Biochemist: The target is a PqqD family protein from Acidobacteriaceae, possibly just one domain. Its sequence: MGRPAPQLRSIVDQDGAVVLNSARNQITSLDAMGGYIWRRLELGMAREEIVHHLVEQTGEDVATVERDINEFFLDLASRSLLTDVPTTLRPQEGR

The starting antibody Fv: VH: QVQLVQSGAEVKKPGSSVKVSCKASGYTLTSILIHWVRQAPGQGLEWMGWIYFGTGYTQYNEKFKGRVTITADKSTSTAYMELSSLRSEDTAVYYCARSQKQEIYWGQGTTVTVSS VL: DIQMTQSPSSLSASVGDRVTITCKASQNIFNDLAWYQQKPGKAPKSLISSASNLQSGVPSRFSGSGSGTDFTLTISSLQPEDFATYFCQQTEIDPYTFGQGTKVEIK

Where is the site?

Structural biologist: Mainly on helices bearing Arg39 and Arg40, and Glu49, His52, His53 and Glu56, with a strand at Val12 and Asp13. Target residues carry no prefix, H: and L: mark the binder's heavy and light chains, and numbering is sequential along each. All structures and binding changes here are computed, not measured.

Biochemist: Each candidate is built on the best design so far, the reference. How would you categorise L:Thr91Gly?

Structural biologist: Strongly affinity-reducing, by prediction. This CDR-L3 threonine only grazes Arg40 and His53, yet with glycine no reliable pose emerges. Glycine's flexibility may unsettle the loop.

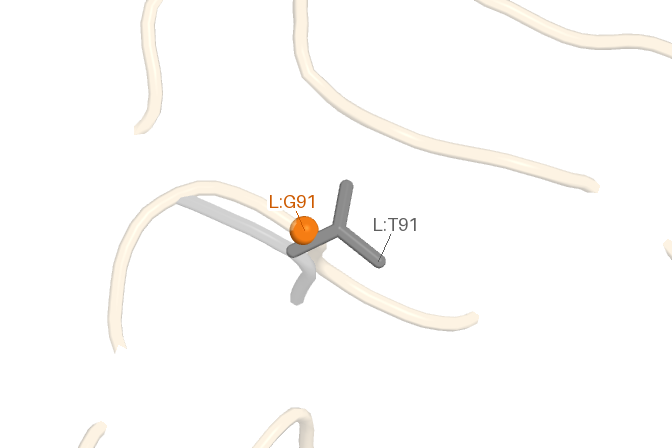
L:Thr91Gly, with no target residue near enough to draw; close-ups show old side chains gray, new ones orange and target residues blue. Throughout, dashed lines are the polar contacts of just the one model drawn; the discussion ignores those that don't recur across predictions.

Biochemist: Do H:Leu33Tyr, H:Tyr52Phe, H:Phe53Leu and L:Asp32Glu together make binding less effective?

Structural biologist: No, more effective in the model, so this becomes the reference. In CDR-H1, H:Leu33 packs on Glu56; tyrosine also reaches Val55 and hydrogen-bonds to His52. H:Phe52 keeps His52 and Val62 but loses Val55, and H:53 makes no steady contact either way. L:Glu32 retains the salt bridge to Arg39, though not Arg40. No single mutation can be credited.

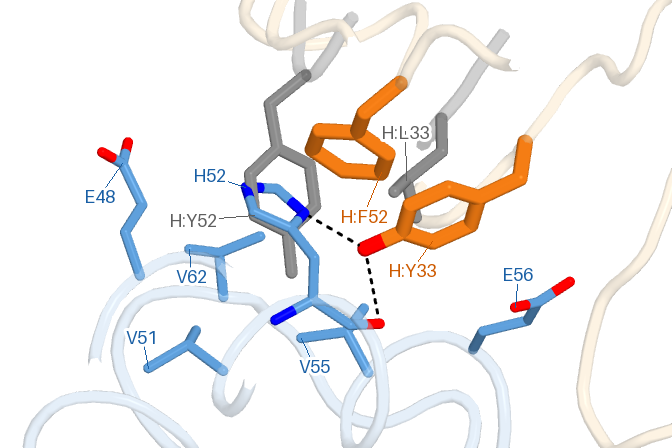
H:Tyr52Phe and H:Leu33Tyr, with His52, Val55, Glu56 and Val62.

Biochemist: Does L:Phe30Leu reduce binding?

Structural biologist: Yes, predicted binding falls. Both side chains at this CDR-L1 position pack on Val12, Asp13 and Arg39, so the contacts offer little explanation.

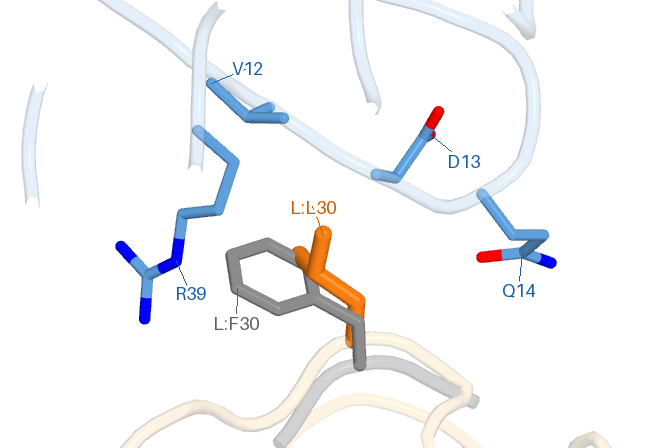
L:Phe30Leu, with Val12, Asp13 and Arg39.

Biochemist: Suppose L:Phe30Trp were present. Would this be a poorer binder?

Structural biologist: Yes, a poorer one is predicted. Tryptophan keeps phenylalanine's partners and adds Gln14, while L:Asn31 loses Gln14. The larger ring may simply displace its neighbour.

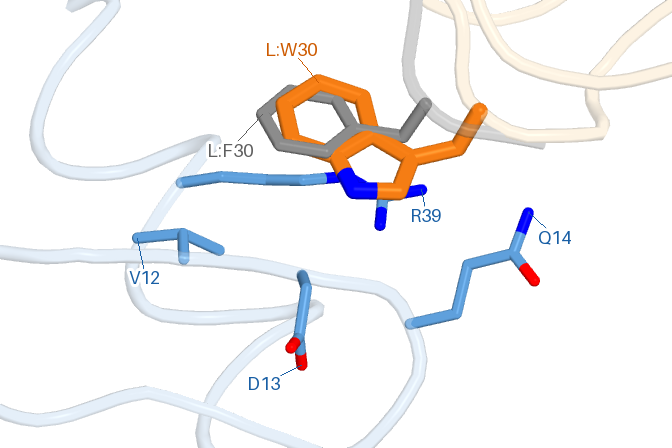
L:Phe30Trp, with Val12, Asp13, Gln14 and Arg39.

Biochemist: Does L:Asn31Ile hold the target more firmly than the reference does?

Structural biologist: No, less firmly in the model. Both residues pack on Gln14; perhaps an amide suits that polar neighbour better than a branched hydrocarbon.

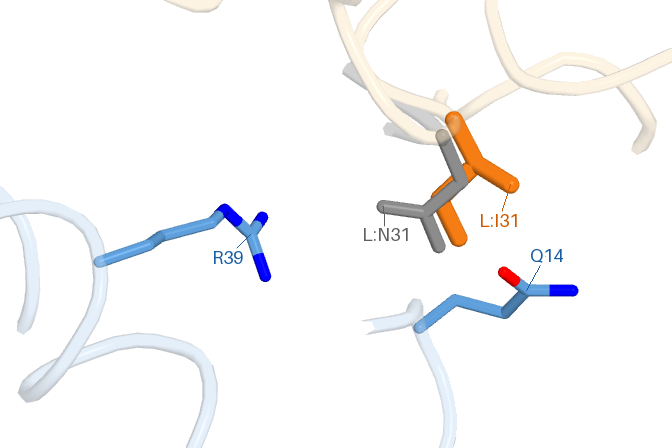
L:Asn31Ile, with Gln14 and Arg39.

Biochemist: How would you categorise H:Phe52Gly?

Structural biologist: Affinity-enhancing, as computed, and it is carried forward. The CDR-H2 ring's packing on His52 and Val62 disappears, as do the hydrogen bonds from H:Tyr33 to His52. However, H:His35 now bonds to His52, and H:Gln102 makes a backbone hydrogen bond with Glu56. Removing bulk may let the heavy chain settle differently against the helix.

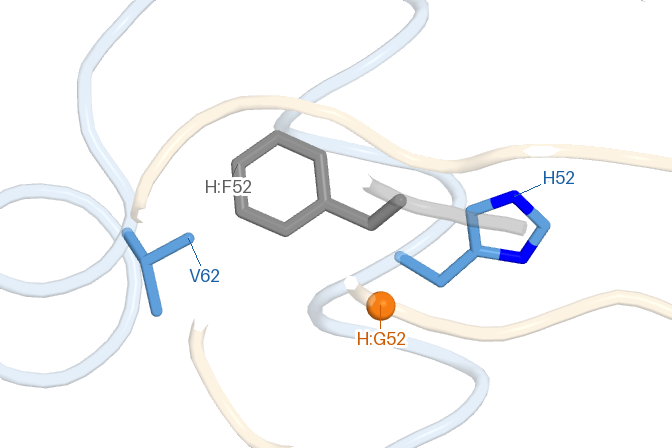
H:Phe52Gly, with His52 and Val62.

Biochemist: Does L:Tyr96His render the binder less effective?

Structural biologist: Yes, less effective by prediction. The CDR-L3 tyrosine packs on His53 and hydrogen-bonds to it. Histidine hardly touches it, probably for lack of reach.

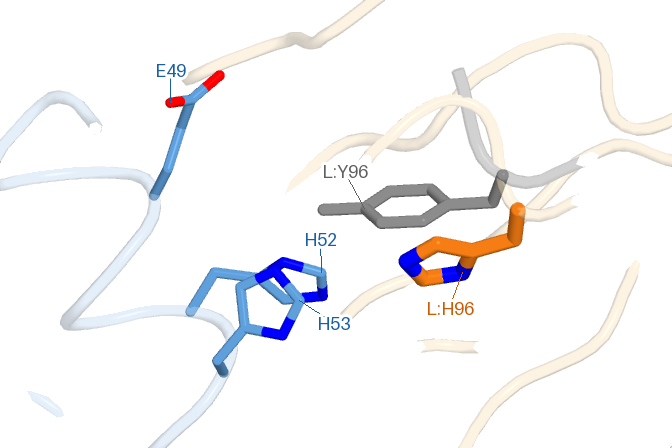
L:Tyr96His, with Glu49, His52 and His53.

Biochemist: Does L:Phe30Arg reduce binding?

Structural biologist: Yes, modelled binding drops sharply. Arginine abandons Val12, Asp13 and Arg39 for Tyr36 and lies near Arg40. Lost packing and repulsion between positive charges are both plausible causes.

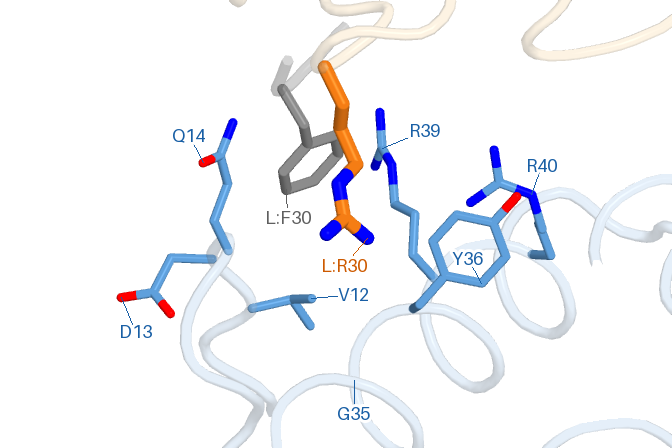
L:Phe30Arg, with Val12, Asp13, Tyr36, Arg39 and Arg40.

Biochemist: With L:Thr91Ser, would it be a poorer binder?

Structural biologist: No, predicted to be about as good, so the reference stays. Serine's backbone hydrogen-bonds to His53, which threonine only grazes, while L:Tyr96 switches its hydrogen bond from His53 to Glu56. Unlike glycine, a small hydroxyl side chain seems sufficient.

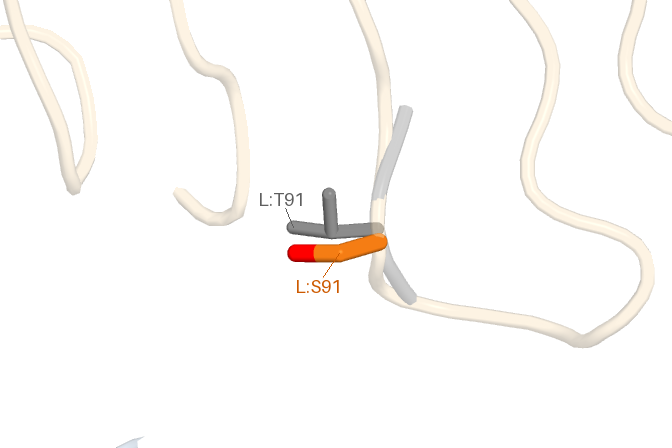
L:Thr91Ser, with no target residue near enough to draw.

Biochemist: Do L:Thr91Trp and L:Glu92Ala together leave the target more firmly bound?

Structural biologist: No, far less firmly in the prediction. L:Trp91 gains a backbone hydrogen bond to His53, but alanine gives up glutamate's packing on Arg39 and its salt bridges to Arg39 and Arg40. Crowding at L:91 or lost contact at L:92 could be responsible.

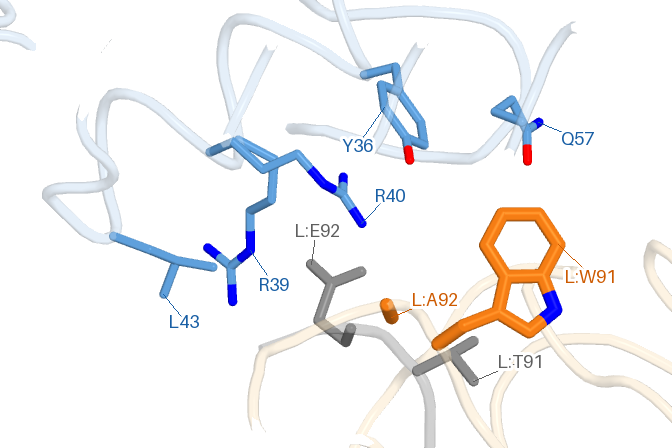
L:Glu92Ala and L:Thr91Trp, with Tyr36, Arg39, Arg40 and Leu43.

Biochemist: How would you categorise H:Ser31Asn with L:Phe30Tyr?

Structural biologist: Affinity-neutral, as modelled, so neither is kept. Asparagine packs on Val55, Asp61 and Val62, which serine only brushes, and hydrogen-bonds to the backbone of Glu60 and Val62. Tyrosine retains phenylalanine's partners. The extra contacts bring no net gain.

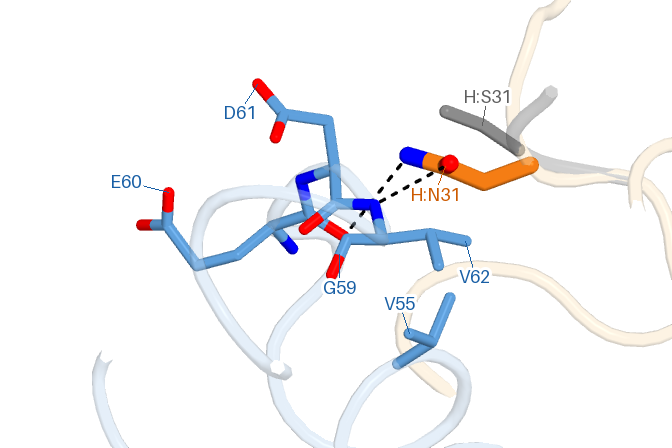
H:Ser31Asn, with Val55, Glu60, Asp61 and Val62.

Biochemist: Does H:Tyr33Lys make binding less effective?

Structural biologist: Yes, less effective in the model. Lysine forms a salt bridge with Glu56 and a hydrogen bond to His53, but loses tyrosine's packing on His52, Val55 and Val62. Pairing charges apparently cannot replace that broad ring.

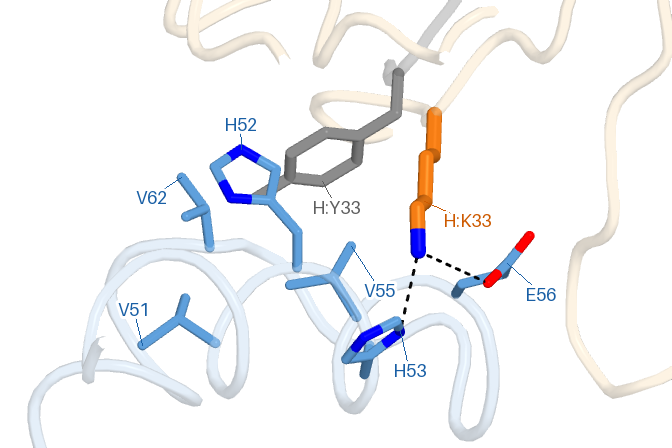
H:Tyr33Lys, with His52, His53, Val55, Glu56 and Val62.

Biochemist: Do H:Ser99His, L:Asn31Met, L:Glu32Trp and L:Asp94Tyr together reduce binding?

Structural biologist: Yes, greatly, by prediction, and the pose shifts. H:His99 keeps serine's packing on Glu56 and bonds to its backbone. L:Tyr94 replaces a charge near Glu49 with contact to His53. L:Met31 and L:Trp32 now reach Ala32, leaving behind light contacts with Arg39. The added bulk may force the shift, but no mutation is isolated.

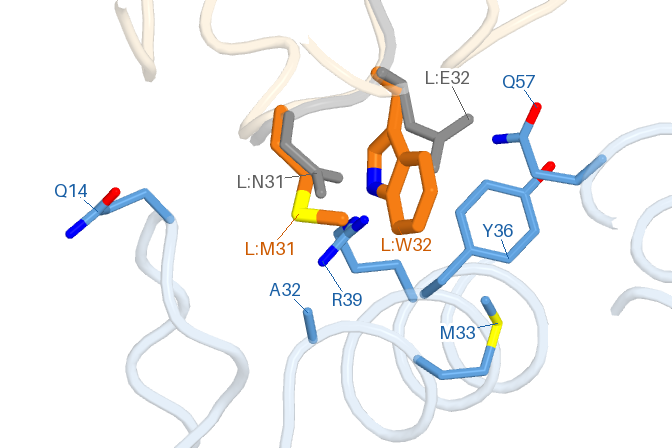
L:Glu32Trp and L:Asn31Met, with the old binder laid onto the new pose, beside Gln14, Ala32, Met33, Tyr36 and Arg39.

Biochemist: Suppose H:Tyr33Ala were present. A poorer binder?

Structural biologist: Yes, poorer, as computed. Alanine packs only on Glu56, giving up His52, Val55 and Val62, and H:His35 loses its bond to His52. As with lysine, the ring's coverage seems to be missed.

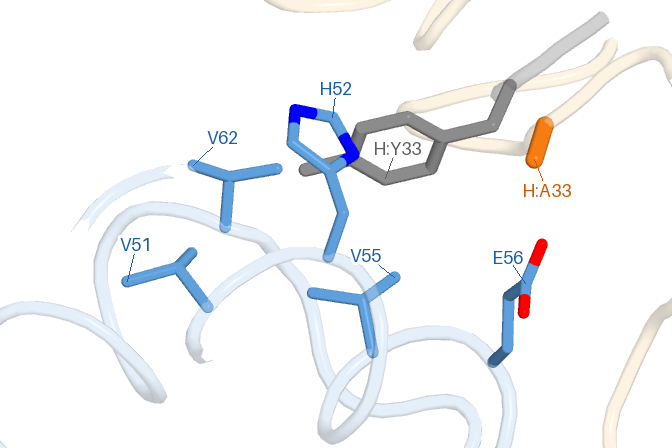
H:Tyr33Ala, with His52, Val55, Glu56 and Val62.

Biochemist: I'm curious whether H:Trp50Tyr with L:Glu92Ile holds the target more firmly.

Structural biologist: Yes, more firmly in the prediction, making this the reference. H:Tyr50 preserves tryptophan's packing on Glu49 and His52 and adds hydrogen bonds to both. L:Ile92 trades the salt bridges to Arg39 and Arg40 for hydrophobic packing on Leu43. Either mutation could drive the gain, but an acid at L:92 is evidently dispensable here.

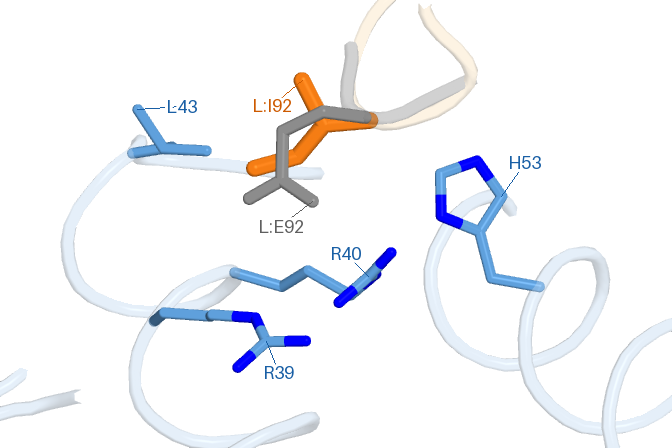
L:Glu92Ile, with Arg39, Arg40 and Leu43.

Biochemist: How would you categorise L:Glu32Leu?

Structural biologist: Severely affinity-reducing, by prediction. Glutamate forms salt bridges with Arg39 and Arg40; with leucine, the model finds no convincing pose. Now that L:92 is neutral, those arginines may depend on this acid.

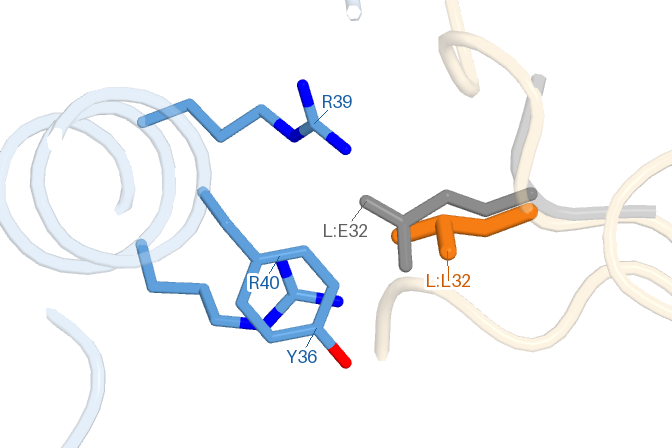
L:Glu32Leu laid onto the earlier design's pose, with Tyr36, Arg39 and Arg40.

Biochemist: On this reference, does L:Phe30Leu make binding less effective?

Structural biologist: No, more effective in the model, and it is kept. Leucine again packs on Val12, Asp13 and Arg39, like phenylalanine. Elsewhere, H:Tyr33 replaces H:His35 in bonding to His52, and H:Thr55 packs on His52. The local contacts don't explain the reversal; presumably the intervening mutations alter what fits best.

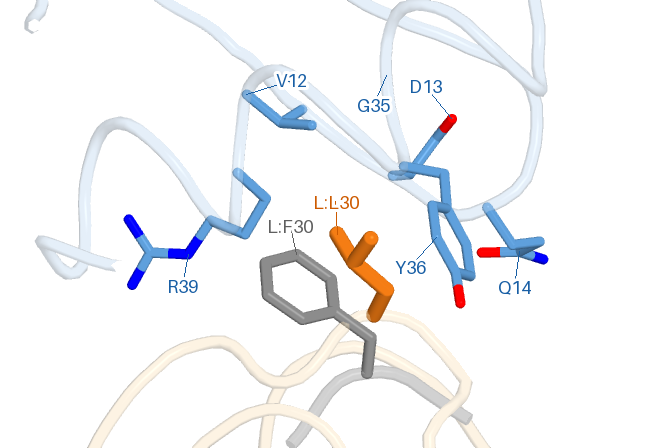
L:Phe30Leu, with Val12, Asp13 and Arg39.

Biochemist: Which design is best overall?

Structural biologist: That last candidate, with a confidently modelled interface and predicted binding far better than the start: VH: QVQLVQSGAEVKKPGSSVKVSCKASGYTLTSIYIHWVRQAPGQGLEWMGYIGLGTGYTQYNEKFKGRVTITADKSTSTAYMELSSLRSEDTAVYYCARSQKQEIYWGQGTTVTVSS VL: DIQMTQSPSSLSASVGDRVTITCKASQNILNELAWYQQKPGKAPKSLISSASNLQSGVPSRFSGSGSGTDFTLTISSLQPEDFATYFCQQTIIDPYTFGQGTKVEIK

It carries H:Leu33Tyr, H:Trp50Tyr, H:Tyr52Gly, H:Phe53Leu, L:Phe30Leu, L:Asp32Glu and L:Glu92Ile.

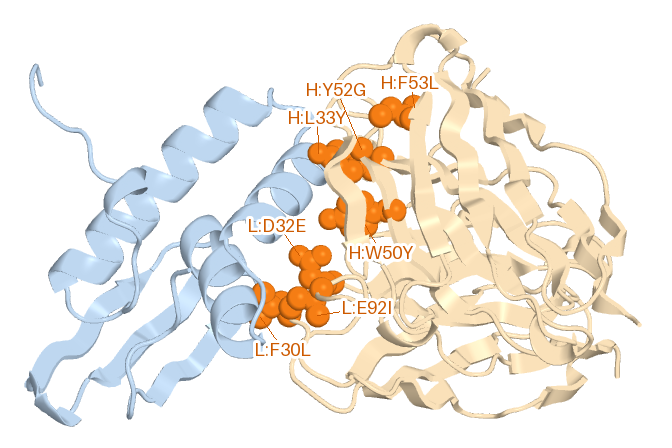
The final complex, target pale blue and binder pale orange, with side chains that differ from the start as orange spheres.

Biochemist: So what does this target want from a binder?

Structural biologist: Along the His52 helix, the predictions favor tyrosine at H:33 covering His52 and Val55, glycine over phenylalanine at H:52, and tyrosine at L:96 reaching His53. H:His35, H:Ser99 and the H:Lys101 backbone supply hydrogen bonds to Glu56.

Around Arg39 and Arg40, they favor an acid at L:32 and a small hydroxyl residue at L:91. Toward the strand, they favor asparagine over isoleucine at L:31 and a medium-sized hydrophobe at L:30, the best choice depending on the rest of the design. L:Ile92 against Leu43 and H:Tyr50 are supported only as a pair, and the latter's contacts do not persist in the final model.

They argue against arginine or tryptophan at L:30, leucine at L:32, glycine at L:91 and losing the ring at H:33. Extra contacts alone do not assure better predicted binding.